# Interface substitutions in a nanobody designed against DOWNSTREAM OF FLC

Target, *Arabidopsis thaliana* protein DOWNSTREAM OF FLC: VGTPFHIEGSVYCDTCRFGFETIATQYIRGARVRIVCKDRVTLKSELVGVAVTGPDGKYKVAVRGDRQDQQCLAELVHSPLSRCQEADPGRSTATVILTRSNGAASTRHYANAMGFFRDEPLRGCAALRKRYLADGDNRAI

Starting nanobody (VHH): QLQLVESGGGLVQAGGSLRLSCTASGSTSAMGWFRQGPGKEREFVAVIEWSSGKTYYVDSVKGRFTISRDNAKNTLYLQMNSLKSEDTAVYYCAAQPRYRGGLPYWGKGTRVTVSS

A model of the two together, with the target as the first chain:
């Protein structure tokens, strides 16, 4: 028995449909996330947590039990933002590590941000794209 | 948590000028302006990279708007010249945290009304 693991992460709306976060990105309040762990041998999946993002687009969920024998992911479930409900397949899951056997000093884990695409890019996104596709910015899609 | 406070909005006649300001409470990698006109969705206006000063503008404001910054005051500016009625909007300051790709923070906005 030990202290529960705390998973923290964020959910955003990709308002320009670039496939990554930008200055135009909006946080999504009320997005649903689940934590699913898969047994490394049997490959059976287990739902081990659920969360809803707060006003800042962040979620926190506690999961009990060392899961050394499982592979765990945070997954997007739902966005309440009507114009932004298409999960980005490249950003719809995030790896979480729920074991102390790997030498981790903390039970707090920060998952990568996950995103939904807006159904249409905001006006002006074409101009903003120039910033992210220029050689000097190096964060092109 | 990064906080952004805009100022400088107001009523101005077409052809006139206004200067918007936005002060950030901490370090940023980029800051920019977005706007939302009556009955419209929010749109990108301009962004400036904080360290390099490189700027990007939506085509509709090029030549009329100038984005700039004052590192000592941690303040972003938007000089708006040759204003048109279509520039009427609430203007929002946005900032990315120190490293690029971080999720942005936004201010509450300042209203600009351009009368004909």
């Amino acid at each position: 028995v030990g202290t529960p693991f705390h998973i923290e992460g964020s959910v955003y709306c990709d308002t320009c449909r670039f496939g990554f976060e930008t200055i135009a990105t909006q946080y999504i309040r009320g997005a649903r996330v689940r934590i699913v762990c898969k047994d490394r041998v049997t490959l059976k999946s287990e739902l081990v947590g659920v969360a809803v993002t707060g006003p800042d687009g962040k979620y926190k969920v506690a999961v009990r039990g060392d899961r050394q024998d499982q592979q765990c992911l945070a997954e997007l479930v739902h966005s309440p933002l009507s114009r932004c409900q298409e999960a980005d397949p490249g950003r719809s899951t995030a790896t979480v590590i729920l074991t102390r056997s790997n030498g981790a000093a903390s039970t707090r884990h920060y998952a990568n941000a996950m995103g939904f695409f807006r159904d249409e890019p905001l006006r002006g996104c074409a101009a903003l794209r120039k910033r992210y596709l220029a050689d000097g910015d190096n964060r092109a899609i | 948590q990064l906080q952004l406070v805009e100022s400088g909005g107001g009523l101005v006649q077409a052809g006139g000028s206004l200067r918007l300001s936005c002060t950030a409470s901490g370090s940023t990698s980029a800051m920019g302006w977005f706007r939302q006109g009556p009955g419209k969705e929010r749109e990108f206006v301009a962004v400036i990279e904080w360290s390099s000063g490189k700027t990007y503008y939506v085509d509709s404001v090029k030549g009329r708007f100038t984005i700039s910054r004052d590192n000592a005051k941690n303040t972003l500016y938007l000089q708006m010249n040759s204003l048109k009625s279509e520039d009427t909007a609430v203007y929002y300051c946005a900032a990315q945290p120190r490293y690029r790709g971080g999720l942005p923070y936004w201010g509450k906005g300042t209203r600009v009304t351009v009368s004909s």

The site centres on two target segments: Phe20 to Tyr27, a loop entering a strand, and Leu122 to Tyr132, a loop entering a helix. Target Arg83, Arg118, Arg123, Lys130 and Arg131 make it strongly basic.

All structures and binding changes are computed predictions, not measurements. Each mutant derives from, and is compared with, the reference, the best design up to that point. Numbering is sequential rather than by antibody scheme, and residues are the binder's unless assigned to the target.

## 1. p.Arg98Leu, p.Arg100Tyr, p.Gly101Arg, p.Leu103Pro

These substitutions read as a loss in predicted affinity. Leu103 lies against target Tyr12, Glu21, Thr25 and Tyr27, whereas proline retains only the last. Tyr100 meets target Arg131, but Glu43 loses its salt bridge to target Arg123. Either loss may contribute, and the starting design remains the reference.

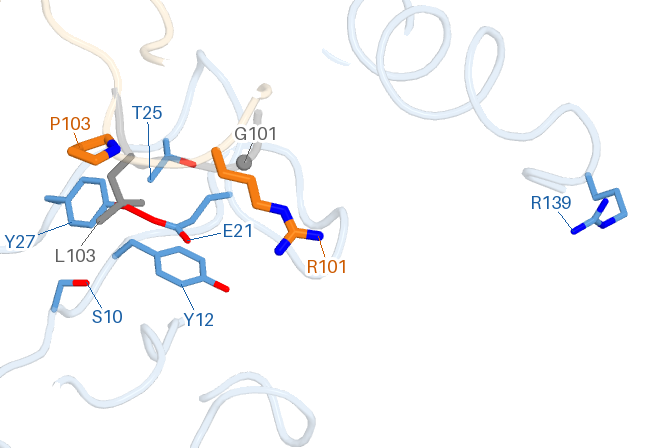
p.Leu103Pro and p.Gly101Arg (old side chains gray, new orange) with target Tyr12, Glu21, Thr25 and Tyr27 (blue). Each close-up shows one of several predicted models, with close polar atoms joined by dashes; some don't hold up in repeat predictions, and the text doesn't count them.

## 2. p.Tyr56Lys, p.Ala94Tyr, p.Gln96Tyr, p.Pro104Thr

Predicted affinity is flagged as sharply down. Ala94, Gln96 and Pro104 all contact target Ile23 in the reference, so two added rings may crowd it, while Lys56 brings positive charge to a position facing target Lys130 and Arg131. The mutant cannot be placed reliably, leaving both explanations tentative.

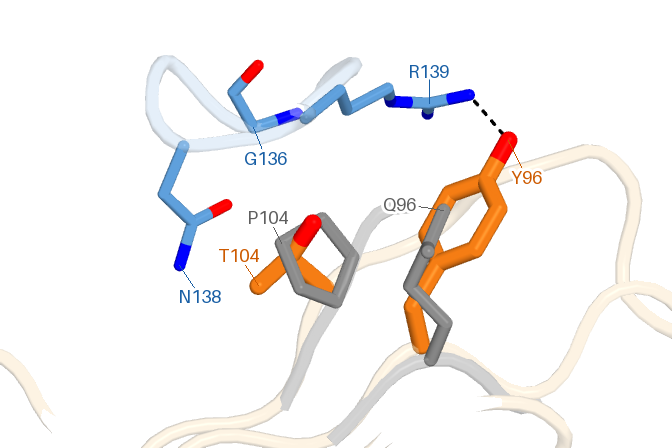
p.Pro104Thr and p.Gln96Tyr with target Gly136, Asn138 and Arg139, the old binder overlaid on the new pose.

## 3. p.Arg100Phe

In essence, this substitution leaves predicted binding where it is. Neither arginine nor phenylalanine engages the target consistently here, which plausibly explains the indifference. The reference is unchanged.

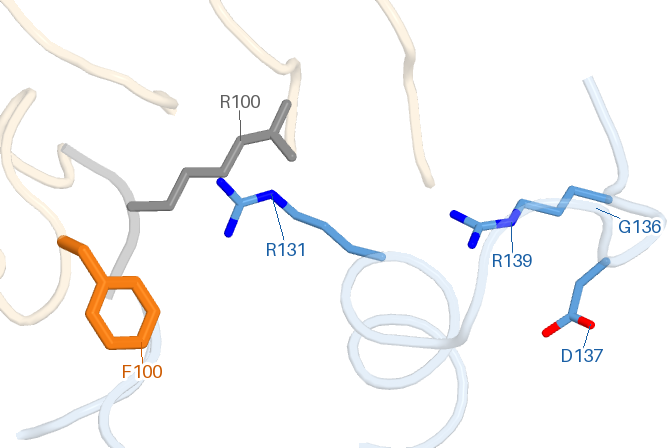
p.Arg100Phe with target Arg131, Asp137 and Arg139.

## 4. p.Tyr99Leu, p.Gly101Arg, p.Leu103Pro, p.Pro104Asn

The prediction here is a gain in affinity, and all four substitutions enter the reference. Pro104 simply rests against target Ile23 and Thr25. Asn104 hydrogen-bonds to the backbone of target Thr22, Ile23 and Thr25, and its own backbone bonds to target Tyr27. Leu99 adds contact with target Tyr132. Replacing proline, which cannot donate hydrogen bonds, plausibly offsets the reduced packing at position 103, although no substitution is isolated.

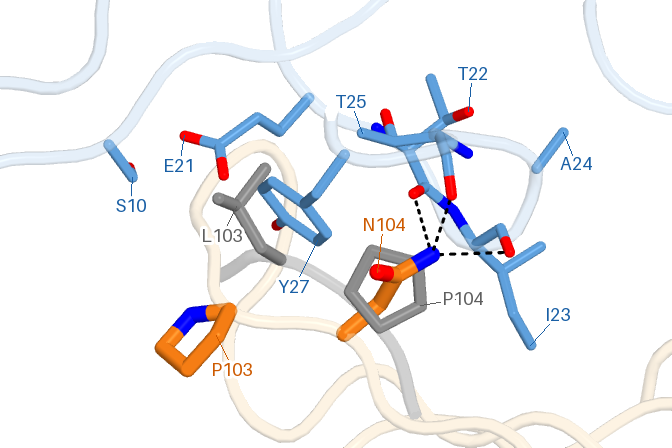
p.Pro104Asn and p.Leu103Pro with target Glu21, Thr22, Ile23, Thr25 and Tyr27.

## 5. p.Asn104Thr

Modelled affinity registers slightly up, making this mutant the reference. Threonine keeps the bonds to target Thr22 and Tyr27 but gives up those to target Ile23 and Thr25. It instead packs against that isoleucine, a nonpolar contact that may just repay the lost bonds.

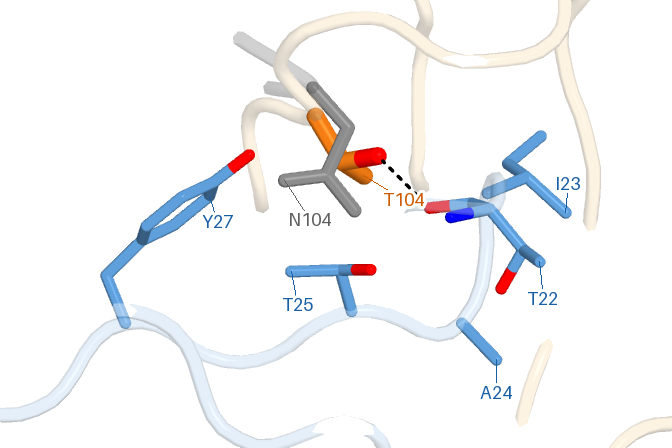
p.Asn104Thr with target Thr22, Ile23, Thr25 and Tyr27.

## 6. p.Ala30Trp, p.Tyr56Asp, p.Arg101Ile, p.Thr104Ile

Overall, this set pushes predicted binding downward. Asp56 forms salt bridges with target Lys130 and Arg131, and Trp30 reaches target Arg131 and Tyr132. However, position 101 releases target Phe20 and Tyr132, Ile104 lacks the hydroxyl that bonds to target Thr22, and Phe44 loses its backbone pairing with target Arg123. These losses apparently outweigh the added charge complementarity.

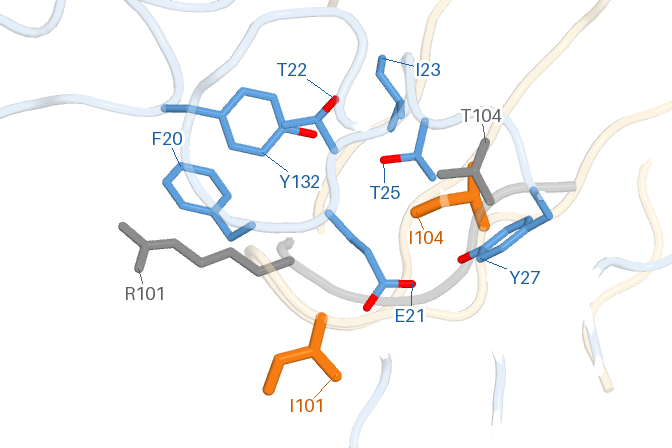
p.Thr104Ile and p.Arg101Ile with target Phe20, Thr22, Ile23, Tyr27 and Tyr132.

## 7. p.Thr28Ile, p.Gln96Glu, p.Arg101Pro, p.Pro103Leu

The expected result is a loss in affinity. Glu96 turns a hydrogen bond with target Arg131 into a salt bridge, and Leu103 leans on target Tyr27. Against this, Pro101 abandons target Phe20 and Tyr132, and the Thr104 backbone no longer bonds to target Tyr27, which may matter more.

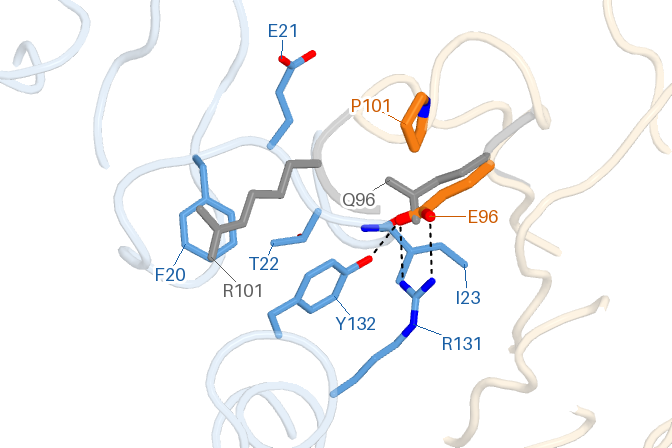
p.Gln96Glu and p.Arg101Pro with target Phe20, Ile23, Arg131 and Tyr132.

## 8. p.Pro97Asp, p.Arg100Phe, p.Arg101Gly, p.Pro103Leu

Computed affinity is flagged as far down. In the current reference, Arg100 hydrogen-bonds to the backbone of target Arg131, despite their like charges, and through its own backbone to target Tyr132. Phe100 offers only packing, against target Tyr132, Asp135 and Arg139. The contacts of Arg101 and the Thr104 bond to target Tyr27 also vanish, suggesting a poorly anchored binder loop.

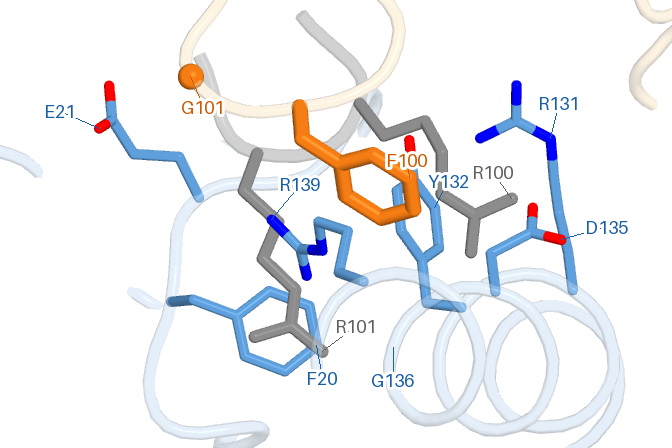
p.Arg100Phe and p.Arg101Gly with target Phe20, Arg131, Tyr132, Asp135 and Arg139.

## 9. p.Thr28Ile, p.Leu99Tyr, p.Arg100Phe, p.Pro103Ile

Together, these drive predicted binding steeply downward. Phe100 forfeits the arginine's hydrogen bonds and merely grazes target Ile141. Ile103 contacts target Tyr27, but Thr104 again loses its bond to that residue, apparently a poor exchange. Positions 28 and 99 make no lasting contact before or after.

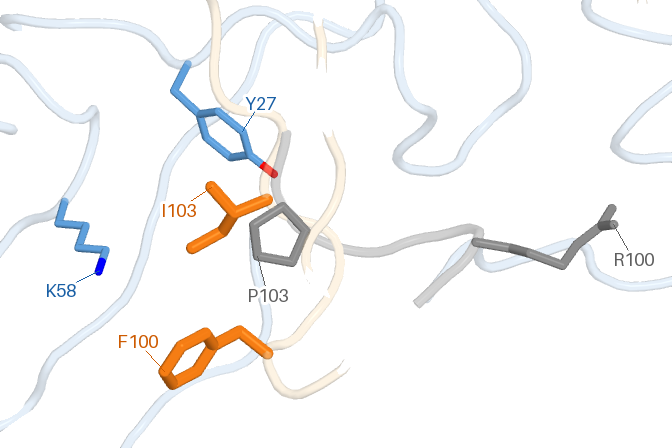
p.Arg100Phe and p.Pro103Ile with target Tyr27 and Lys58, the old binder overlaid on the new pose.

## 10. p.Arg100Phe

Alone, this substitution reads as a large loss in predicted affinity. The ring settles against target Phe20 and Tyr132, but the hydrogen bonds of Arg100 disappear, as does the bond from Thr104 to target Tyr27. The same substitution is neutral in mutant 3, where Arg100 has no stable partner, so its cost appears to depend on the surrounding loop.

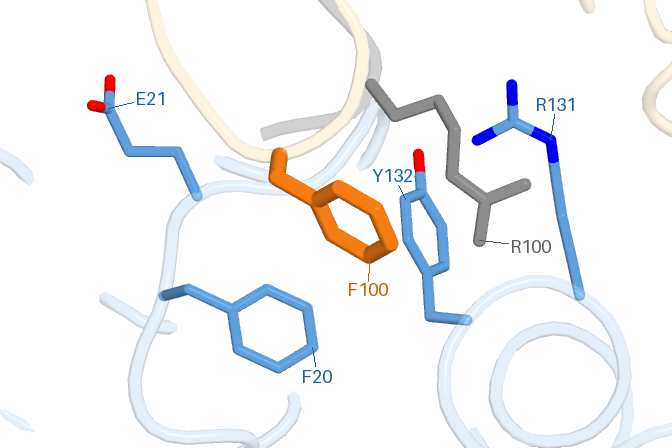
p.Arg100Phe with target Phe20, Glu21, Arg131 and Tyr132.

## 11. p.Ala30Met, p.Arg100Trp, p.Arg101Tyr, p.Thr104Met

Predicted affinity registers sharply down. Trp100 leaves target Arg131 for target Phe20, Asn138 and Arg139, while Tyr101 shifts to target Arg139 and Ile141. Met104 packs broadly but loses the bond to target Thr22, and Phe44 loses its backbone pairing with target Arg123. Added bulk seemingly fails to compensate for these polar anchors.

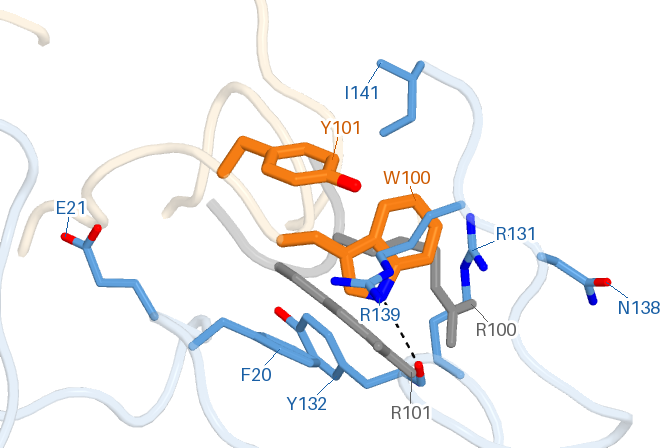
p.Arg100Trp and p.Arg101Tyr with target Phe20, Tyr132, Arg139 and Ile141, the old binder overlaid on the new pose.

## 12. p.Gln96Val, p.Arg100Trp, p.Gly102Arg, p.Thr104Leu

This combination pushes modelled binding far downward. It removes three side chains that hydrogen-bond to target Arg131 or Thr22, and enlarges a glycine lying close to target Glu21, Thr22 and Tyr27. No dependable binding geometry emerges, so the cause remains uncertain.

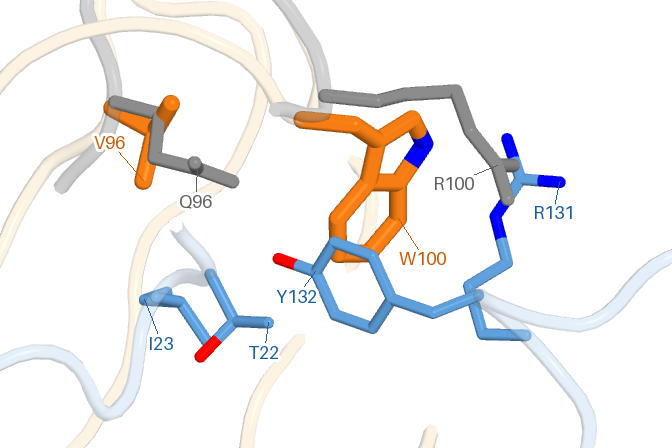
p.Arg100Trp and p.Gln96Val with target Thr22, Ile23, Arg131 and Tyr132.

## 13. p.Pro97Ser, p.Arg98Glu, p.Arg100Phe, p.Thr104Asn

The reading is a gain in predicted affinity, and this mutant replaces mutant 5 as the reference. Where threonine bonds to the backbone of target Thr22, Asn104 bonds to that of target Ile23 and Thr25. It also keeps the link to target Tyr27 that mutant 10 loses, perhaps making the disengaged Phe100 tolerable. Ser97 and Glu98 have no stable partners, though altered flexibility or reduced positive charge could suit this basic site. Since asparagine slightly trails threonine in the earlier direct comparison, contacts alone do not explain the gain.

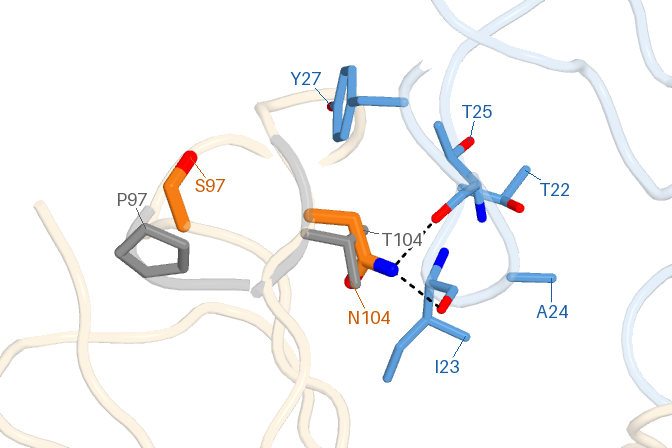
p.Thr104Asn and p.Pro97Ser with target Thr22, Ile23, Thr25 and Tyr27.

## 14. p.Ala30Ile, p.Gly32Val, p.Glu49Asn, p.Arg101Tyr

Computed affinity is flagged as steeply down. Asn49 cannot preserve the salt bridge to target Arg131, branched residues at 30 and 32 may crowd target Ile23, and the arginine contacting target Phe20 is replaced. Without a trustworthy model of the complex, these explanations are conjectural.

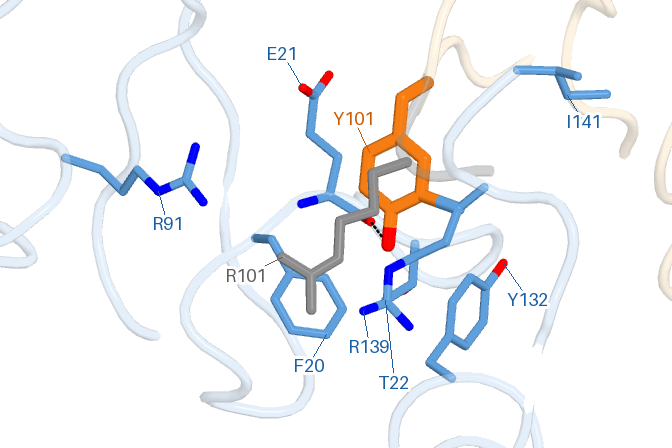
p.Arg101Tyr with target Phe20, Arg91, Tyr132 and Arg139.

## Final design and target preferences

Mutant 13 is the best design, with a confidently modelled interface and predicted binding far above the start. It carries p.Pro97Ser, p.Arg98Glu, p.Tyr99Leu, p.Arg100Phe, p.Gly101Arg, p.Leu103Pro and p.Pro104Asn.

Final sequence: QLQLVESGGGLVQAGGSLRLSCTASGSTSAMGWFRQGPGKEREFVAVIEWSSGKTYYVDSVKGRFTISRDNAKNTLYLQMNSLKSEDTAVYYCAAQSELFRGPNYWGKGTRVTVSS

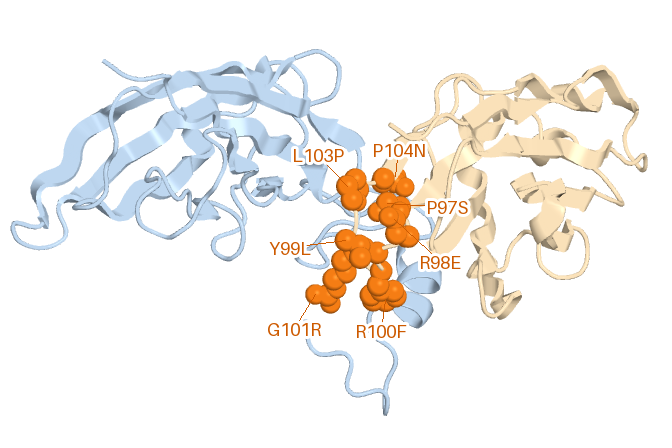
The final complex, with the target pale blue, the binder pale orange and side chains differing from the start as orange spheres.

The predictions favor a small polar residue, asparagine or threonine, at 104, bonding to the target backbone between Thr22 and Thr25 while its own backbone holds target Tyr27. Phe34, Val47, Ala94 and Gln96 surround target Ile23, Trp106 covers target Ala24 and Gln26, and the long Arg101 side chain reaches target Phe20. Glutamates at 41, 43 and 49 pair with target arginines, while aromatic Phe44 and Tyr56 lie along the target helix.

They disfavor breaking the backbone bonds of positions 44 and 104, and replacing an engaged Arg100 with phenylalanine on its own. Large hydrophobic residues at 104, bulk around target Ile23 and replacement of Arg101 also accompany weaker predicted binding, although that evidence comes only from combined substitutions.